# Substitutions in a minibinder against a putative Pseudomonadaceae antitoxin

The target's only tryptophan lay in the binding site, near a loop bearing lysine, phenylalanine and arginine and a largely nonpolar C-terminal helix. The target was a putative toxin-antitoxin system antitoxin component (TIGR02293 family) from Pseudomonadaceae.

Target sequence: MFTDIFREDAYRTYRLRLEVILHIPIRASDQDIHDLIEAGFPASIVDKLCDNGIISIEARDLIIPLKTLKTRLMLSQRLTVDESDRLFRVAHITAMAGVLFGDSEKAENWLTKSKFRFSDKSPIAMLSTIQGTRRVEEMLVQVAEGLVF

Starting minibinder, 89 residues: PSEYEQALERIKAENKKDGIGLTDKEMKKIAKQAIKAAKARRAKGKRKKYKKELKKLKKLVAKIVTKKAGAEAAEEFFLFLLVDIVNVP

Predicted complex (target, then binder):
């Protein structure tokens, strides 16, 4: 069962999910990931993830406004550093939730529902900042711990 | 308002939103057990107690909510309790 985030195989499953979402090699270091974000992800990744239902429209809009995304695609431009950082935060949380729920549809439904602990914002909405992302990470870890009991 | 009263208000709101049909007595019972779990979670070095109180909460929710609204609803209600009561300061 992939709901035990604290196990070694849970971390490997998380990395496999991250690789599928962003094409980040499983063995990539934190420095490698930083370098990829700084270089910018291809804008087409965002479009494909949304079309495939891996991320919600809410998540896409958090990463980059639709109008700007269309411009990036038309001009074959990469995402900016800030857009890529938001994409990474979304992918990171999506991969964590995927491990926890074992079902991408359940994970996405849960990530888009408002929570009292986030002042009625969704976990996705919290990803606009690194501090909000840390709070969502903490919540996912706490939920995983409660589910294994 | 007290931690218990806040938890009870959140439980009442969730019960209404999801149409579960919990009685006031049932909601108070769930709130009391959820607060026990929350306090045990915050107590340093009390992981064994937290595990015990959380198992009691899960069993209580399964018993009451499954009867009213089915197993899927009970799972979702337990997740709500984890997120918005047990793991909130």

All structures and binding effects described here were computed, not measured.

Initially, the binder's third helix lay against target Phe149, its fourth reached Trp110 and the loop from Lys115 to Arg117, and its first touched Phe116. Each round modified the running best, beginning with this design.

## Round 1

The predicted effect of valine in place of Leu82, histidine in place of Val83 and threonine in place of Asn87 was strongly detrimental. These fourth-helix positions had touched target Gly146, Trp110 and Gln142, respectively. The variant could not be placed reliably on the target, and no single substitution could be blamed.

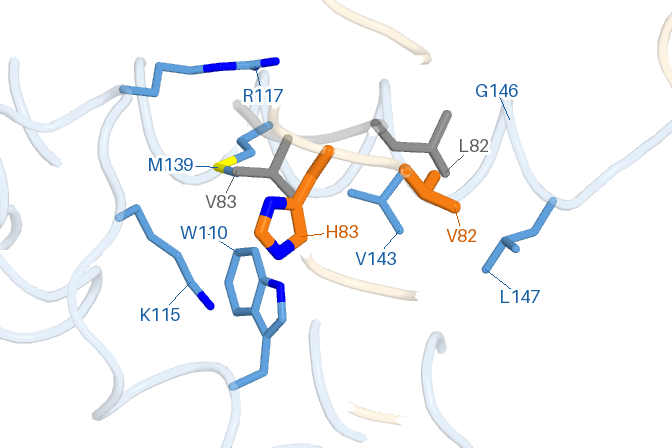
Histidine at binder position 83 and valine at 82 near target Trp110 and Gly146, with old side chains gray, new ones orange and target residues blue. Only one of the repeated predictions is pictured each time, with dashes for its possible hydrogen bonds; the description keeps to bonds found in a majority of the models.

## Round 2

With valine in place of Leu79, alanine in place of Val83 and tyrosine in place of Asn87, predicted affinity was essentially unchanged. Binder Val79 added contacts with target Trp110 and Val143, while Ala83 gave up Trp110 and Lys115. Tyr87 still met target Gln142 and gained a backbone hydrogen bond to Arg117, but binder Arg47 lost its salt bridge to target Glu145. Gains and losses may have cancelled, and the starting design was retained.

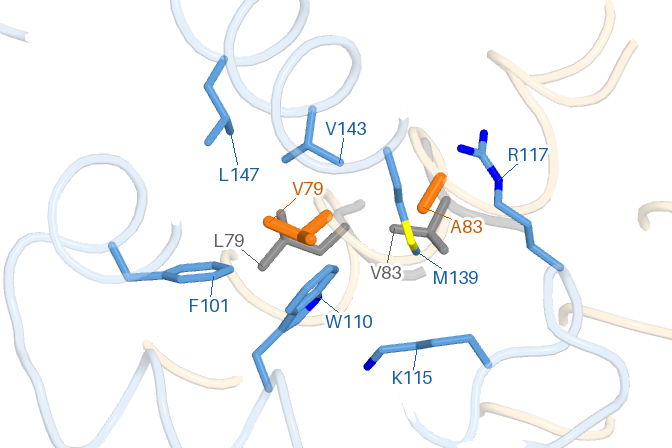
Alanine at binder position 83 and valine at 79, with target Phe101, Trp110 and Met139.

## Round 3

Tyrosine in place of Arg47, isoleucine in place of Lys58 and glutamine in place of Asn87 were predicted to be highly detrimental to binding. No dependable complex emerged. Tyrosine could not reproduce the salt bridge from Arg47 to target Glu145, but round 2 had tolerated that loss, so the cause remained unclear.

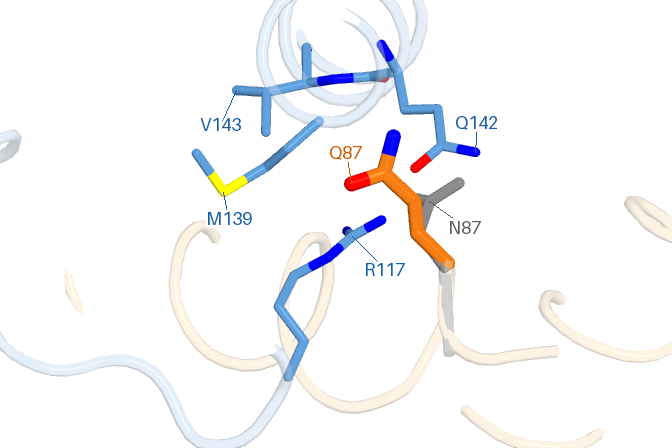
Glutamine at binder position 87, overlaid on the earlier design's pose, with target Arg117 and Gln142.

## Round 4

The modelled effect of aspartate in place of Leu82 was severely detrimental. Leucine had rested against target Gly146, and the variant had no convincing bound arrangement. Glycine leaves room for a neighboring nonpolar side chain, and burying a charge there was probably costly.

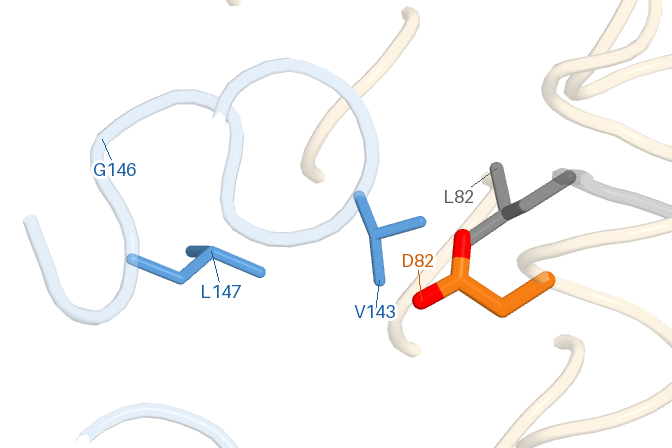
Aspartate at binder position 82, with target Val143, Gly146 and Leu147.

## Round 5

Aspartate in place of Val83 raised predicted affinity relative to the running best. Like valine, it contacted target Trp110, Lys115 and Met139, but it added a hydrogen bond to the tryptophan and a salt bridge to the lysine. A carboxylate suits both an indole NH and a positive amine, which apparently outweighed the contacts lost with target Arg117. Asp83 was carried forward.

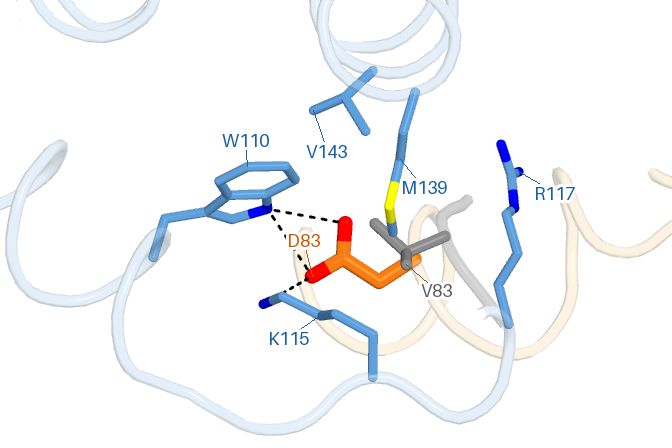
Aspartate at binder position 83, with target Trp110, Lys115 and Met139.

## Round 6

Applied to this binder, leucine in place of Asn87 was predicted to be highly beneficial. Asparagine had touched target Gln142 and made a backbone hydrogen bond to Arg117. Leucine lay against both Gln142 and Val143, suggesting better burial of nonpolar surface on the target helix. Leu87 joined Asp83 in the running best.

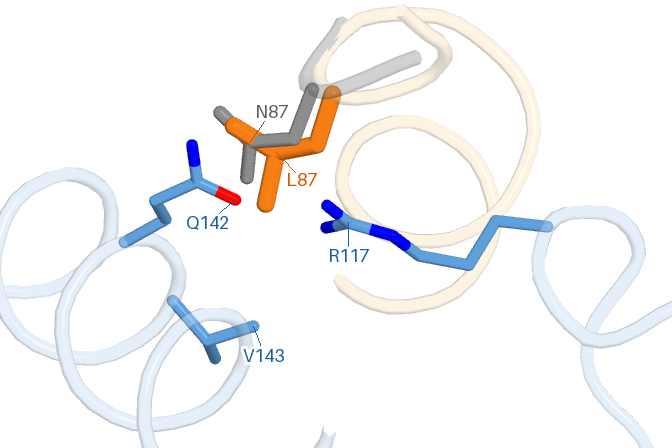
Leucine at binder position 87, with target Arg117, Gln142 and Val143.

## Round 7

The computed effect of leucine in place of Arg10, serine in place of Glu14 and tyrosine in place of Leu87 was strongly detrimental. Arg10 had touched target Phe116, Glu14 had paired with target Lys113, and Leu87 had covered target Gln142 and Val143. With no trustworthy complex and all three altered together, their shares could not be separated.

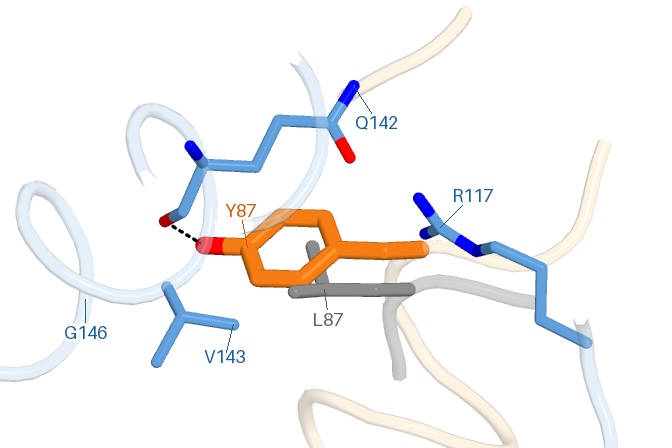
Tyrosine at binder position 87, with target Gln142, Val143 and Gly146.

## Round 8

With tyrosine in place of Lys51, histidine in place of Asp83 and methionine in place of Val88, predicted affinity fell sharply. The binder's placement became uncertain. Lys51 and Val88 had contacted target Phe149 and Phe116, respectively. Removing the carboxylate that engaged target Trp110 and Lys115 was a plausible, though unisolated, cause.

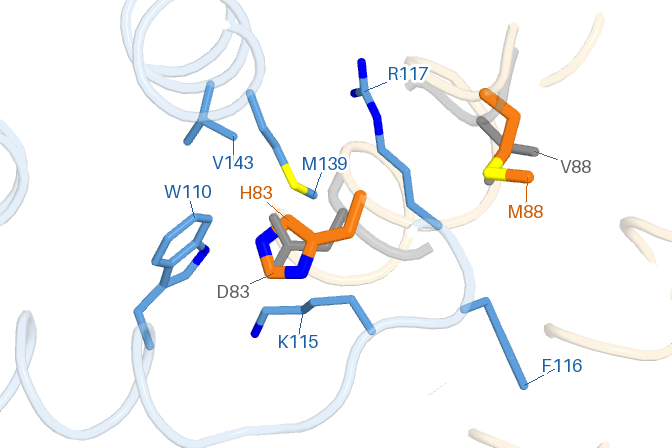
Histidine at binder position 83 and methionine at 88, with target Trp110, Lys115 and Phe116.

## Round 9

Valine in place of Leu82, this time alone, was predicted to be detrimental to binding. In the running best, leucine reached target Val143, Gly146 and Leu147, whereas valine made no persistent contact. Nonpolar character alone seemed insufficient without leucine's length.

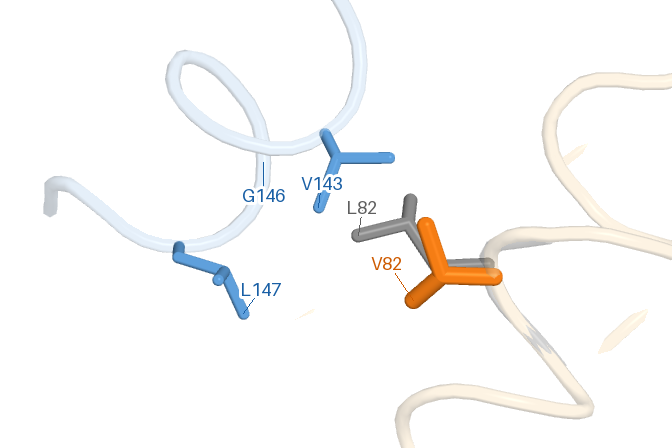
Valine at binder position 82, with target Val143, Gly146 and Leu147.

## Round 10

The predicted effect of aspartate in place of Glu72 was neutral. Neither residue consistently touched the target from this fourth-helix position, and the charge was conserved. Glu72 stayed.

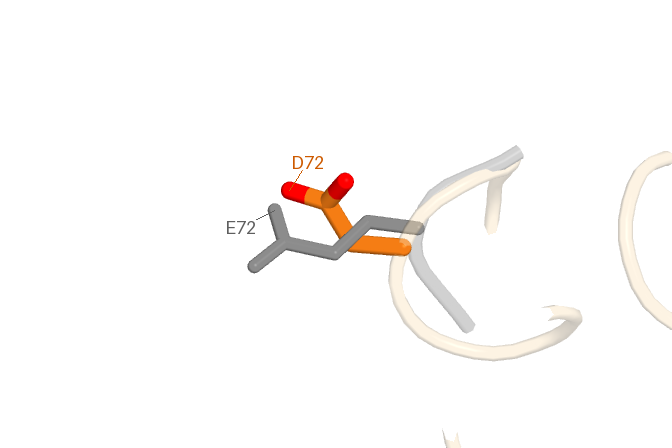
Aspartate at binder position 72, with no target residue near enough to draw.

## Round 11

Proline in place of Leu87 greatly lowered modelled affinity. Contacts with target Gln142 and Val143 gave way to one with Arg117, and binder Val88 left target Phe116. Proline lacks a backbone NH and may also have distorted the end of the fourth helix.

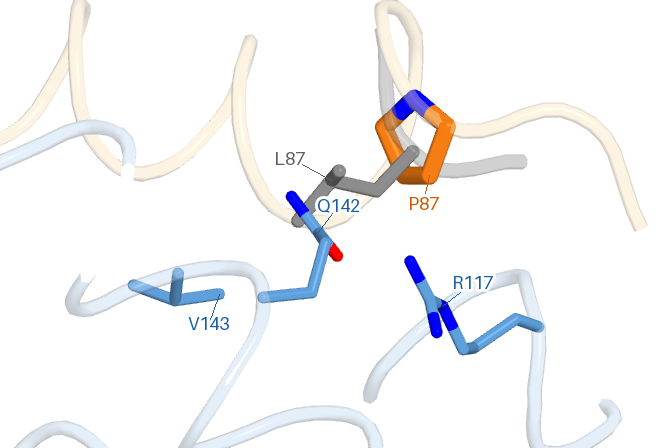
Proline at binder position 87, with target Arg117, Gln142 and Val143.

## Round 12

Isoleucine in place of Arg10 was predicted to weaken binding. Arginine had extended from the first helix to target Phe116, while isoleucine maintained no target contact. The shorter side chain probably could not reach the ring.

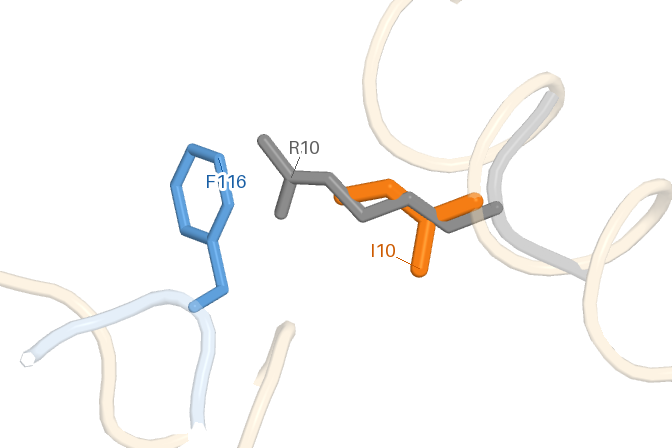
Isoleucine at binder position 10, with target Phe116.

## Round 13

The computed effect of tyrosine in place of Lys51, proline in place of Leu54 and glutamate in place of Asp83 was strongly detrimental. Glu83 preserved the bonds to target Trp110 and Lys115, and Tyr51 still met target Phe149. Pro54 lost contact with target Gly146, and the salt bridges from binder Glu14 and Arg47 disappeared. Proline may have disrupted the third helix, although it was not tested alone.

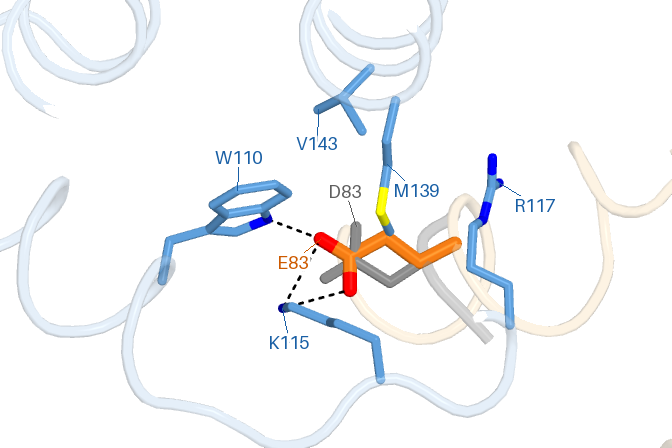
Glutamate at binder position 83, with target Trp110, Lys115 and Arg117.

## Round 14

Relative to the running best, valine in place of Asp84 lowered predicted affinity by a large margin. Aspartate had lain against target Phe116 and hydrogen-bonded to its backbone, and valine did neither. A branched, nonpolar side chain appeared poorly suited to this edge of the target loop.

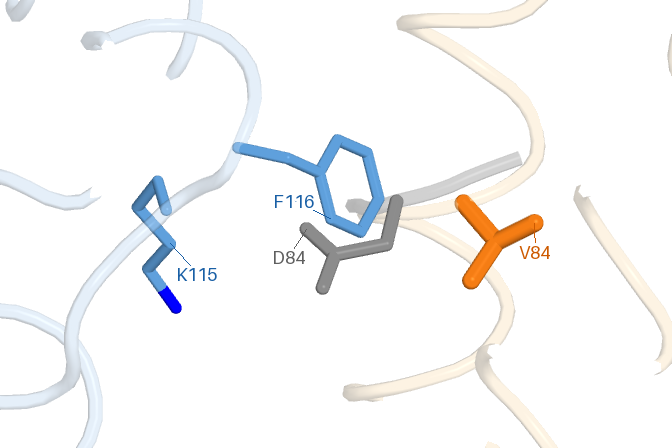
Valine at binder position 84, with target Lys115 and Phe116.

## Round 15

Together, glutamine in place of Lys55, serine in place of Asp84 and isoleucine in place of Val86 were predicted to be beneficial for binding. Gln55 kept the contact with target Phe149, and Ser84 stayed against target Phe116 without aspartate's hydrogen bond. Position 86 made no lasting contact before or after. Target Lys113 lost both a like-charge neighbor, binder Lys17, and its salt bridge with binder Glu14. These contacts did not clearly explain the gain. All three substitutions were carried forward.

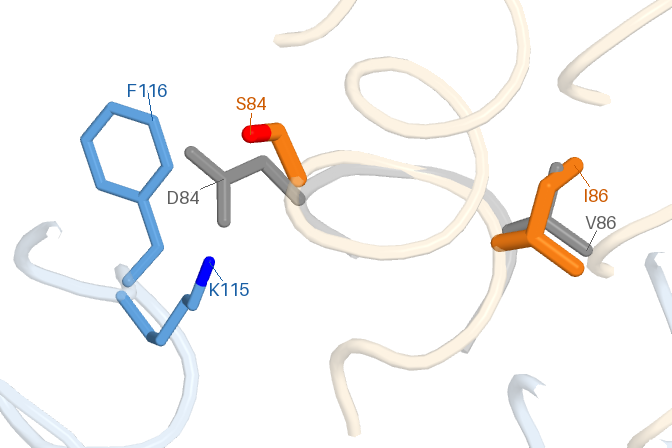
Serine at binder position 84 and isoleucine at 86, with target Lys115 and Phe116.

## Round 16

The modelled effect of asparagine in place of Gln55 was neutral. Both amides touched target Phe149, and a new hydrogen bond from binder Lys58 to the backbone of target Gly146 brought no evident benefit. Gln55 was retained.

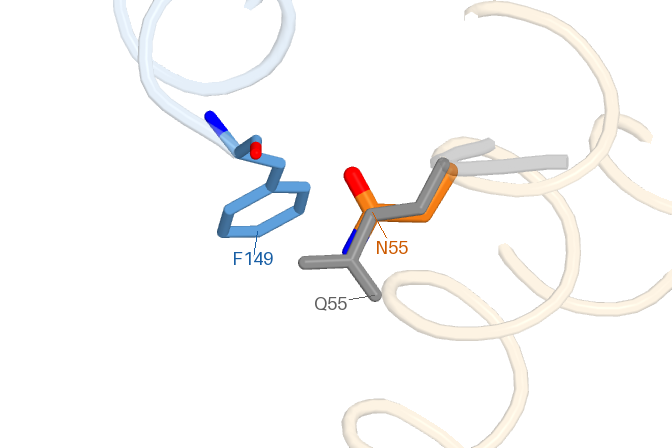
Asparagine at binder position 55, with target Phe149.

## The final design and the target's preferences

The best design came from round 15 and was predicted to bind far better than the start, with a confidently modelled interface. It carried Gln55, Asp83, Ser84, Ile86 and Leu87.

Final sequence: PSEYEQALERIKAENKKDGIGLTDKEMKKIAKQAIKAAKARRAKGKRKKYKKELQKLKKLVAKIVTKKAGAEAAEEFFLFLLDSIILVP

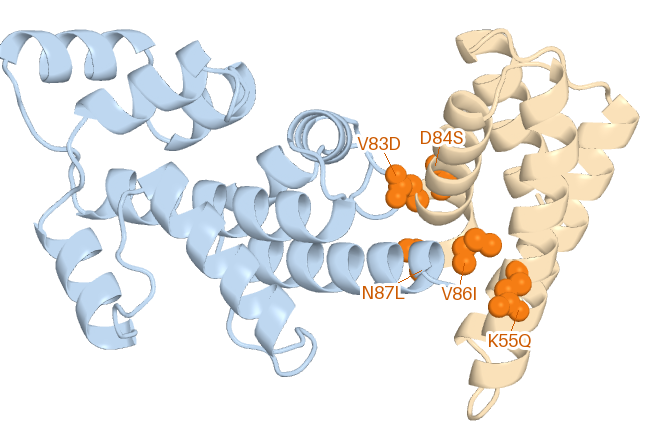
The final complex, with the target pale blue, the binder pale orange and side chains differing from the start as orange spheres.

The predictions favored a fourth helix presenting aspartate at 83 to target Trp110 and Lys115, leucine at 87 to Gln142 and Val143, and leucine at 82 to Gly146 and Leu147. Near target Phe116, they favored a small polar residue at binder position 84 and arginine's reach at 10. Binder Phe78 and Leu79 added nonpolar contacts, while positions 50, 51, 54 and 55 surrounded target Phe149, although their individual requirements were largely untested.

Single substitutions argued against aspartate or valine at binder position 82, valine at 84, proline at 87 and isoleucine at 10. Histidine at 83 and proline at 54 appeared only in combinations predicted to bind far worse, so the case against each was less certain.